# Shaping a minibinder against a DUF2325 protein

The target is a DUF2325 domain-containing protein from Bacillaceae. Its site runs along the C-terminal helix, where leucines alternate with charged residues, and extends to a helix near the N-terminus.

Target sequence: MCTIAIIGGSRESSIKKYVESRGVTILFHDGKMNRPSSKYRSMIRKADVVTLMIDALNHNSMKTARGIAKELKKPLVYTKGKGITLAIDLSLLEYEKQK

Starting minibinder, 83 residues: MKMSRREIRRQARRVLRKAKKAGGGSSPAALRLVRRSVKKFKKKHGSKNSKSTVLFALFLIRLARGSPASKEIRKVVVKTLEQ

Modelled complex:
């Protein structure tokens, strides 16, 4: 079972079926909070892979999430403009690289 | 020319079946066949940023689970995808 923290973008209603077909758990945040660091830390601590949707994040949110992921030694995946289903697949591939 | 998820899985299953027949386990011939198949798929459908190619790689890894060659297949797929 792989837990993926996705930060940025919007949660699409169709993701539930995609998640079930992959056997993964998704922790999602749109990246638009003023003070996101404690929320990001909680999500990232639980995650096996952290995925940042760079086209949908301001640089402050990006720097905060990246910094926490590096502090907690979590693999990072960056993606842009390709939608959340590709982001999930890239995250799974990154997870498989670890083992 | 866009492949469906089911078609991609079928192609990955076919590759693994051929690899088993080529030598079984983690034989050099079987691993070479898997590497060649990933290279061909990348050339036709795009690099590691292509949804089809990523999904093909994932199916190869996941369908190979439980076999003696699982670890070696994963290594070959990941390395070849990165090239």
């Amino acid at each position: 079972m792989c837990t993926i923290a996705i930060i940025g973008g919007s949660r699409e209603s169709s993701i539930k079926k995609y998640v079930e077909s992959r056997g993964v758990t998704i922790l999602f945040h749109d990246g638009k909070m003023n003070r996101p660091s404690s929320k990001y830390r909680s999500m990232i601590r639980k995650a096996d892979v952290v995925t940042l949707m760079i086209d949908a994040l301001n640089h402050n949110s990006m720097k905060t999430a990246r910094g926490i992921a590096k502090e907690l030694k979590k693999p990072l995946v960056y993606t842009k403009g390709k939608g959340i289903t590709l982001a999930i697949d890239l995250s799974l591939l990154e997870y498989e690289k670890q083992k | 020319m866009k492949m469906s998820r089911r078609e991609i899985r079928r192609q990955a299953r076919r590759v693994l079946r051929k690899a088993k027949k080529a030598g079984g386990g983690s034989s050099p011939a079987a691993l070479r066949l898997v590497r060649r198949s990933v290279k061909k798929f990348k050339k036709k459908h795009g690099s590691k940023n292509s949804k089809s190619t990523v999904l093909f790689a994932l199916f190869l890894i996941r369908l190979a689970r439980g076999s003696p060659a699982s670890k070696e297949i994963r290594k070959v797929v990941v390395k070849t995808l990165e090239q």

The starting binder lays helix 3 along the target from T85 to E96. Helix 4 meets target L93, K97 and K99, while helix 1 approaches target R22. All structures and binding effects here are inferred by computation, not observed. Each step modifies the running best and is compared with it.

## Step 1: R5Q+K48R+V54F+L81K

R5Q+K48R+V54F+L81K is computed to be unfavorable. Originally, binder R5 lies near target R22, K48 grazes target L90, V54 rests on target D89 and L90, and L81 covers target L93. The variant has no reliable placement. Bulk at 54 or charge at 81 could disturb packing against the leucines, but no single change can be blamed.

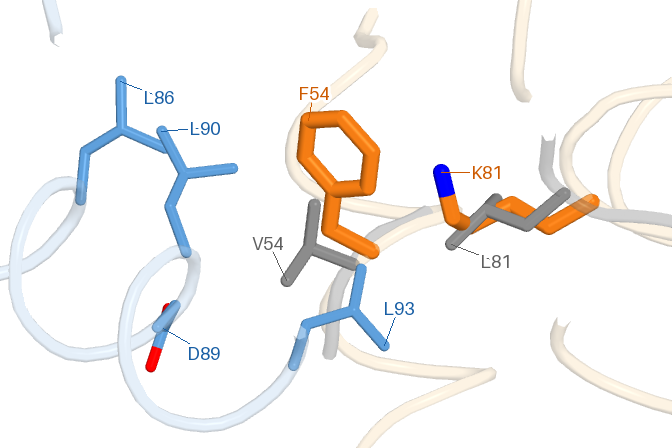
V54F and L81K beside target L86, D89, L90 and L93, with old side chains gray, new ones orange and target residues blue. Throughout, dashed lines are the polar contacts of just the one model drawn; the discussion ignores those that don't recur across predictions.

## Step 2: K51M

K51M, in helix 3, is computed to be unfavorable. The lysine hydrogen-bonds to target T85 and leans on L86, whereas the methionine variant cannot be placed with confidence. Methionine keeps much of the length but lacks a side-chain hydrogen-bond donor, which may matter here.

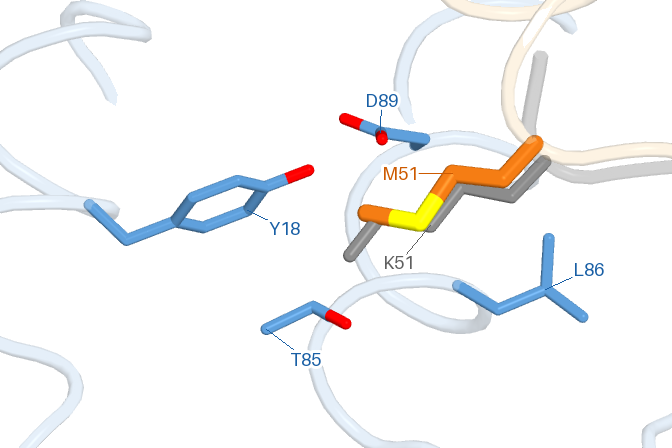
K51M with target Y18, T85, L86 and D89.

## Step 3: K40E

The charge reversal K40E is computed to be about neutral. Neither side chain at this helix 2 position keeps contact with the target, and the change is not retained.

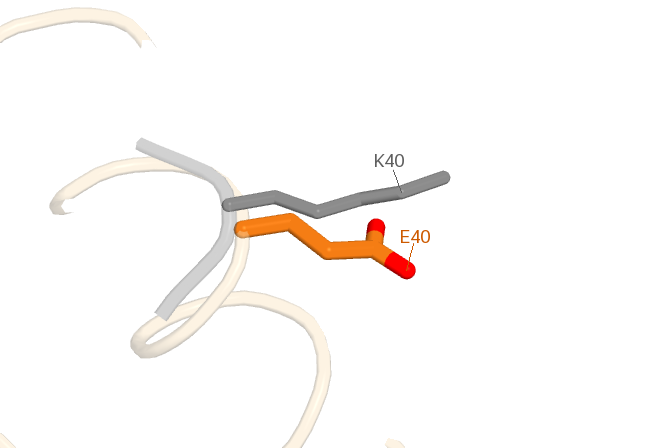
K40E, with no target residue near enough to draw.

## Step 4: K51I

For K51I, the computed effect is unfavorable. Isoleucine might suit target L86, but it cannot reproduce the lysine's hydrogen bond to target T85, and no dependable arrangement emerges. Hydrophobicity alone seems insufficient.

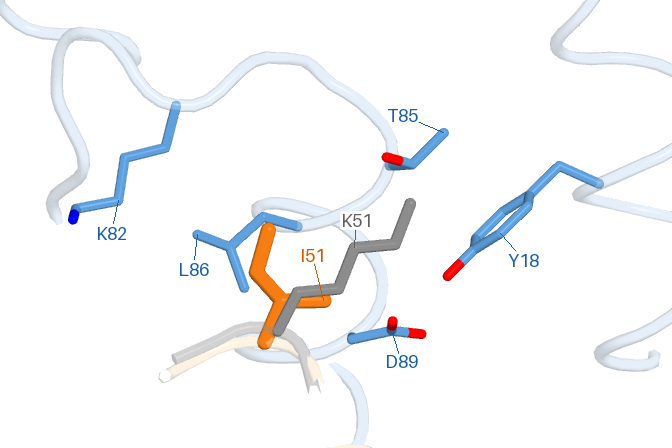
K51I overlaid on the earlier pose, near target Y18, T85, L86 and D89.

## Step 5: K51P

K51P is computed to be unfavorable. The contacts with target T85 and L86 give way to an uncertain complex. Proline removes the side-chain donor and also constrains the backbone, and either could contribute.

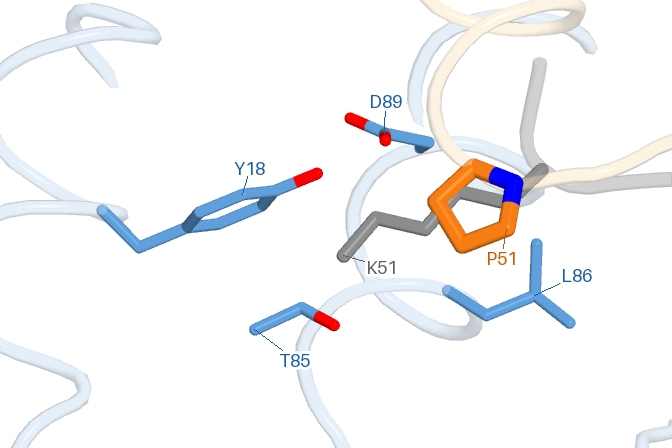
K51P with target Y18, T85, L86 and D89.

## Step 6: R74E

In helix 4, R74E is computed to be unfavorable. The arginine lies against target K99 and hydrogen-bonds to its backbone, while the variant's placement is unresolved. Glutamate cannot donate such a bond and may be repelled by nearby target E96.

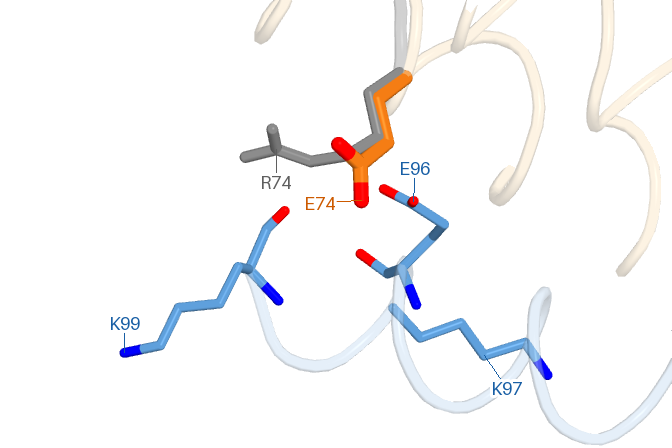
R74E overlaid on the earlier pose, near target E96, K97 and K99.

## Step 7: A30L

A30L makes little computed difference. This helix 2 position has no lasting target contact before or after, so the added hydrophobic surface apparently goes unused at the interface.

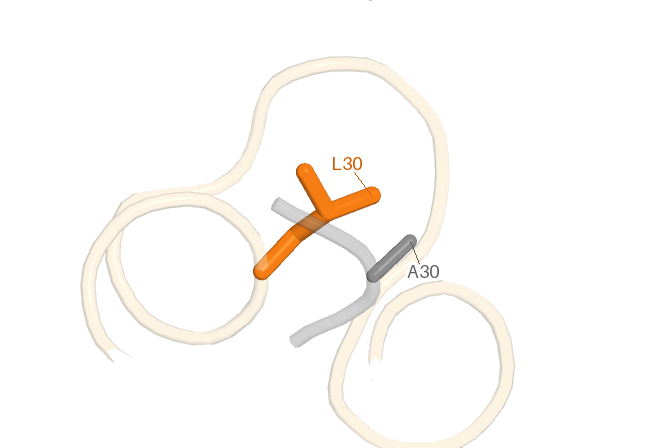
A30L, with no target residue within drawing range.

## Step 8: R62A

The helix 3 truncation R62A is computed to be roughly neutral. It removes a hydrogen bond to the backbone of target R22 and a salt bridge to target E96. New packing, of binder V54 on target L93 and binder E82 on target K97, may compensate. The starting design remains the running best.

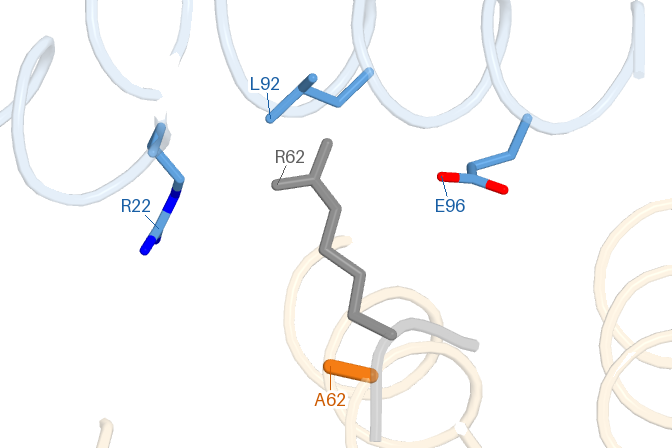
R62A with target R22, L92 and E96.

## Step 9: K51H

K51H is computed to be strongly favorable. Histidine trades the lysine's hydrogen bond to target T85 for one to D89, and fits against target T85, L86 and D89. Its compact ring offers both packing surface and polar nitrogens, which plausibly separates it from methionine, isoleucine and proline. This variant becomes the running best.

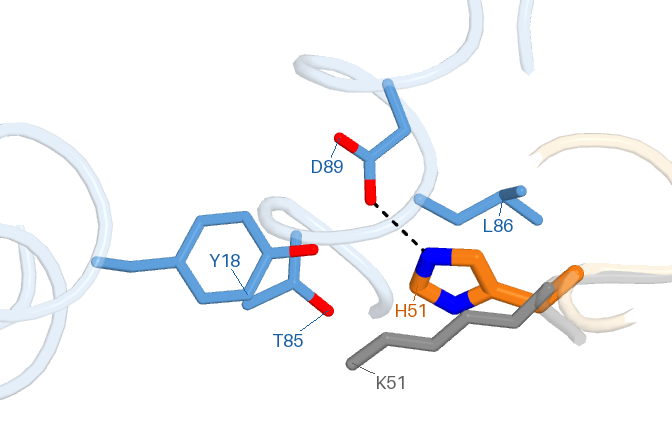
K51H with target Y18, T85, L86 and D89.

## Step 10: R5E

R5E, in helix 1, is computed to be favorable. The arginine presses a positive charge against target R22, whereas glutamate forms a salt bridge with it. Binder R62 also regains its hydrogen bond to that residue's backbone. Turning repulsion into attraction is the likely benefit, and E5 is carried forward with H51.

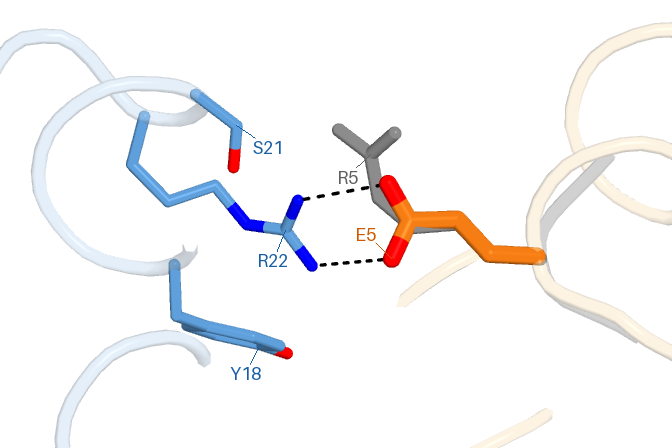
R5E with target Y18, S21 and R22.

## Step 11: L58F

The computed effect of L58F is unfavorable. From the middle of helix 3, leucine contacts target D89 and L92, while phenylalanine reaches L92, L93 and E96. Binder R74 gains contact with target K97, but binder L81 leaves target L93 and binder R62 loses its bond to the target backbone. The larger ring may unsettle its neighbors, and leucine stays.

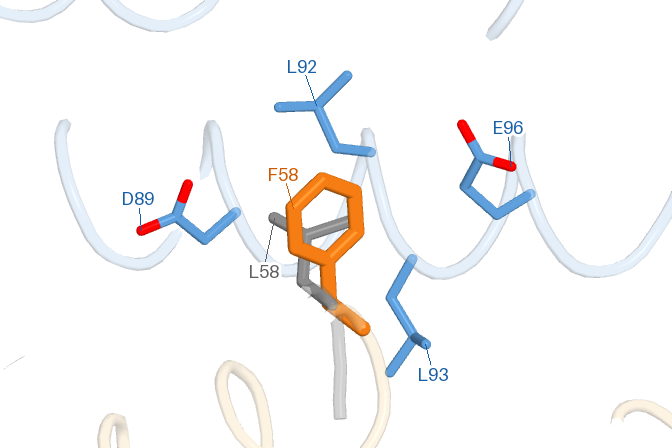
L58F with target D89, L92, L93 and E96.

## Step 12: K79D

K79D is computed to be essentially neutral. Although helix 4 contributes to the interface, neither residue at this position engages the target steadily. The change is set aside.

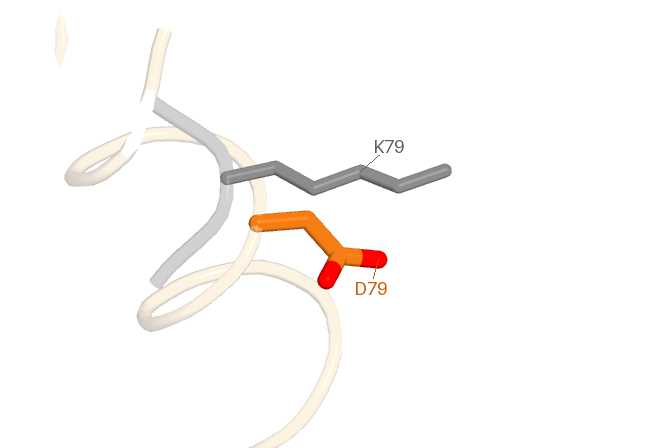
K79D, with no target residue close enough to show.

## Step 13: V78I

With V78I, the computed outcome is about unchanged. Both branched side chains reach from helix 4 to target K97, and the extra carbon finds no new partner. The running best keeps valine.

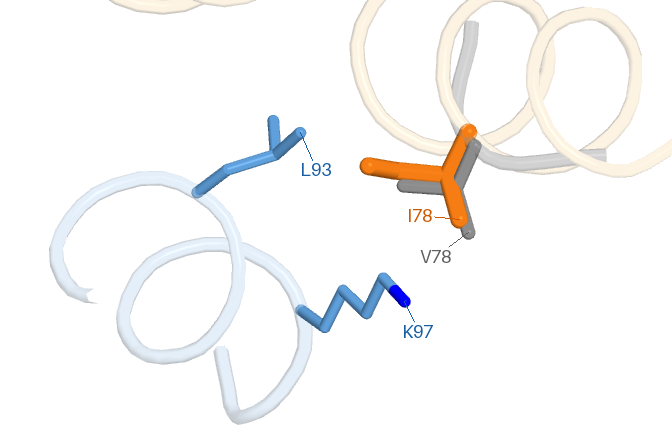
V78I with target L93 and K97.

## Step 14: V54H+I61H+R62Q+R74W

V54H+I61H+R62Q+R74W is computed to be strongly unfavorable. Beforehand, binder V54 sits against target D89 and L90, and binder I61 against target E96. The arginines at 62 and 74 bond to the target backbone at R22 and K99, respectively. Afterward, no trustworthy complex is predicted. Replacing aliphatic packing with polar rings may hurt, as may losing the arginines, but these effects cannot be separated.

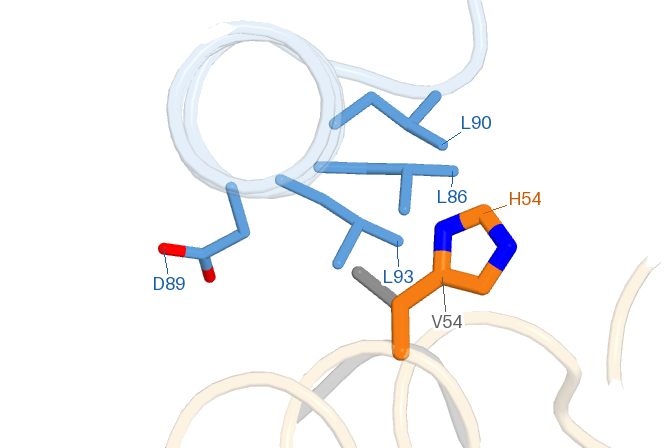
V54H overlaid on the earlier pose, near target L86, D89, L90 and L93.

## Step 15: N49R+S52D+V78I+L81V

Together, N49R+S52D+V78I+L81V is computed to be favorable. Loop position 49, previously without a steady partner, now brushes target L86, while position 52 in helix 3 still has none. Binder I78 keeps the contact with target K97, and the shorter V81 only skims target L93, which binder L58 now meets. Binder R62 loses its bond to the target backbone, and binder E82 approaches the like charge of target E94.

These contacts do not clearly explain the gain, and V78I alone is neutral in step 13. All four changes enter the running best.

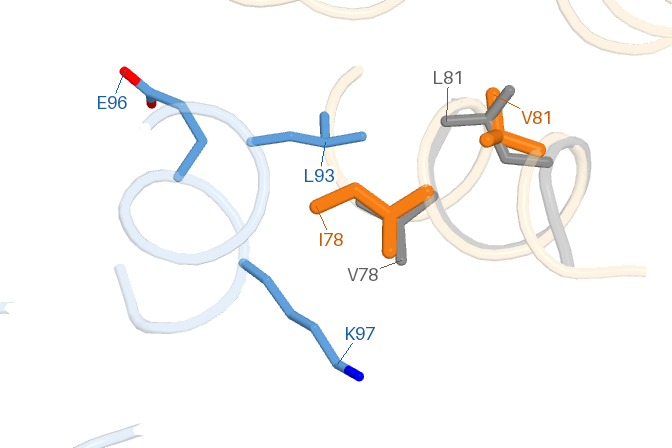
V78I and L81V with target L93, E96 and K97.

## Step 16: R74E

On this running best, R74E is computed to be strongly unfavorable. Arginine lies across target E96 and K99 and bonds to the latter's backbone. Glutamate makes only glancing contact with target E96 and K97. Together with step 6, this suggests a need for a long, positive hydrogen-bond donor, and R74 stays.

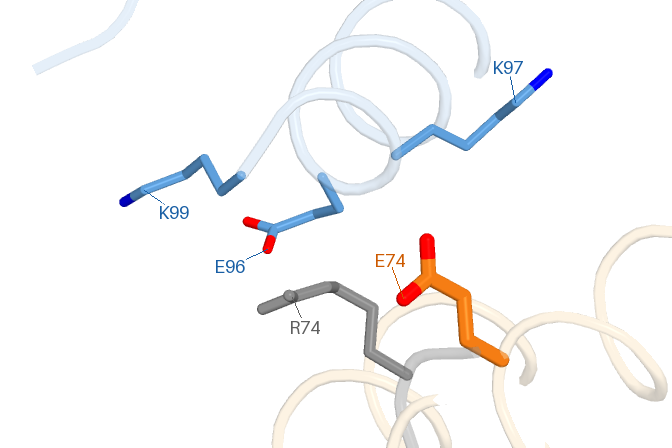
R74E with target E96, K97 and K99.

## Step 17: E5M+K48G+I61L+E82A

The combination E5M+K48G+I61L+E82A is computed to be unfavorable. Binder M5 rests against target Y18 and R22 without the salt bridge, and A82 gives up the bridge to target K97. In the loop, G48 retains little of the lysine's packing against target L90, while L61 still meets target E96.

Elsewhere, binder R49 gains a hydrogen bond to the backbone of target Y78, and binder V54 reaches target L93. However, binder L55 loses its packing with target D89, R65 its bridge to target E96, and R74 its packing with target K99. Lost charge pairing is a plausible cause, though no change is isolated. None is kept.

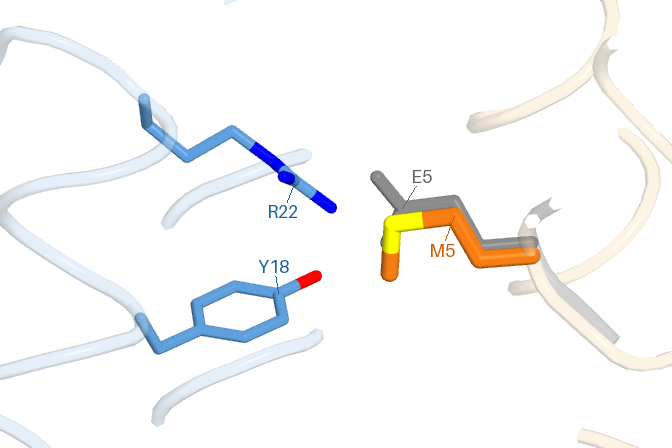
E5M with target Y18 and R22.

## What this target wants from a binder

The overall best design comes from step 15 and carries R5E+N49R+K51H+S52D+V78I+L81V. It is computed to be far more favorable than the start, and its interface is predicted with confidence.

Final sequence: MKMSEREIRRQARRVLRKAKKAGGGSSPAALRLVRRSVKKFKKKHGSKRSHDTVLFALFLIRLARGSPASKEIRKVVIKTVEQ

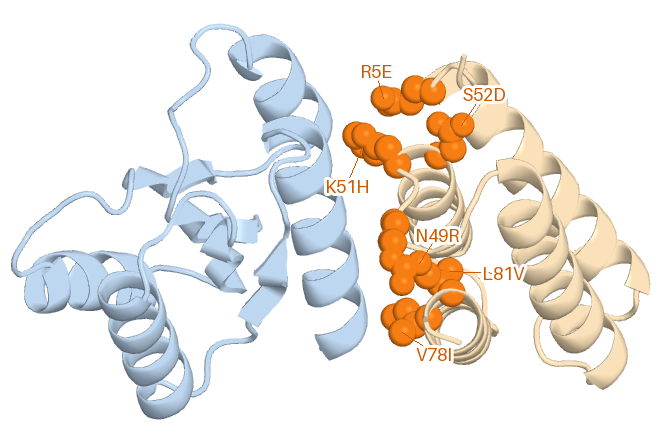
The final complex, with the target pale blue, the binder pale orange and side chains that differ from the start as orange spheres.

The predictions most clearly favor histidine at binder position 51, which in the final model hydrogen-bonds to target Y18 and D89 while packing against T85, L86 and D89. They also favor glutamate at 5, opposite target R22, and arginine at 74, beside target E96 and K99.

Aliphatic binder residues at 54, 55, 58, 61 and 78 line the target's C-terminal helix. Around them, binder R62 and R65 pair with target E96, and binder E82 with target K97. Their individual importance is less certain, and R62 can be removed from the starting design at little predicted cost. The changes tried at binder positions 30, 40 and 79 matter little.

The predictions argue against purely nonpolar residues at binder position 51, a positive charge at 5, glutamate at 74 and phenylalanine at 58. Rings at 54 also look risky, though they appear only alongside other changes.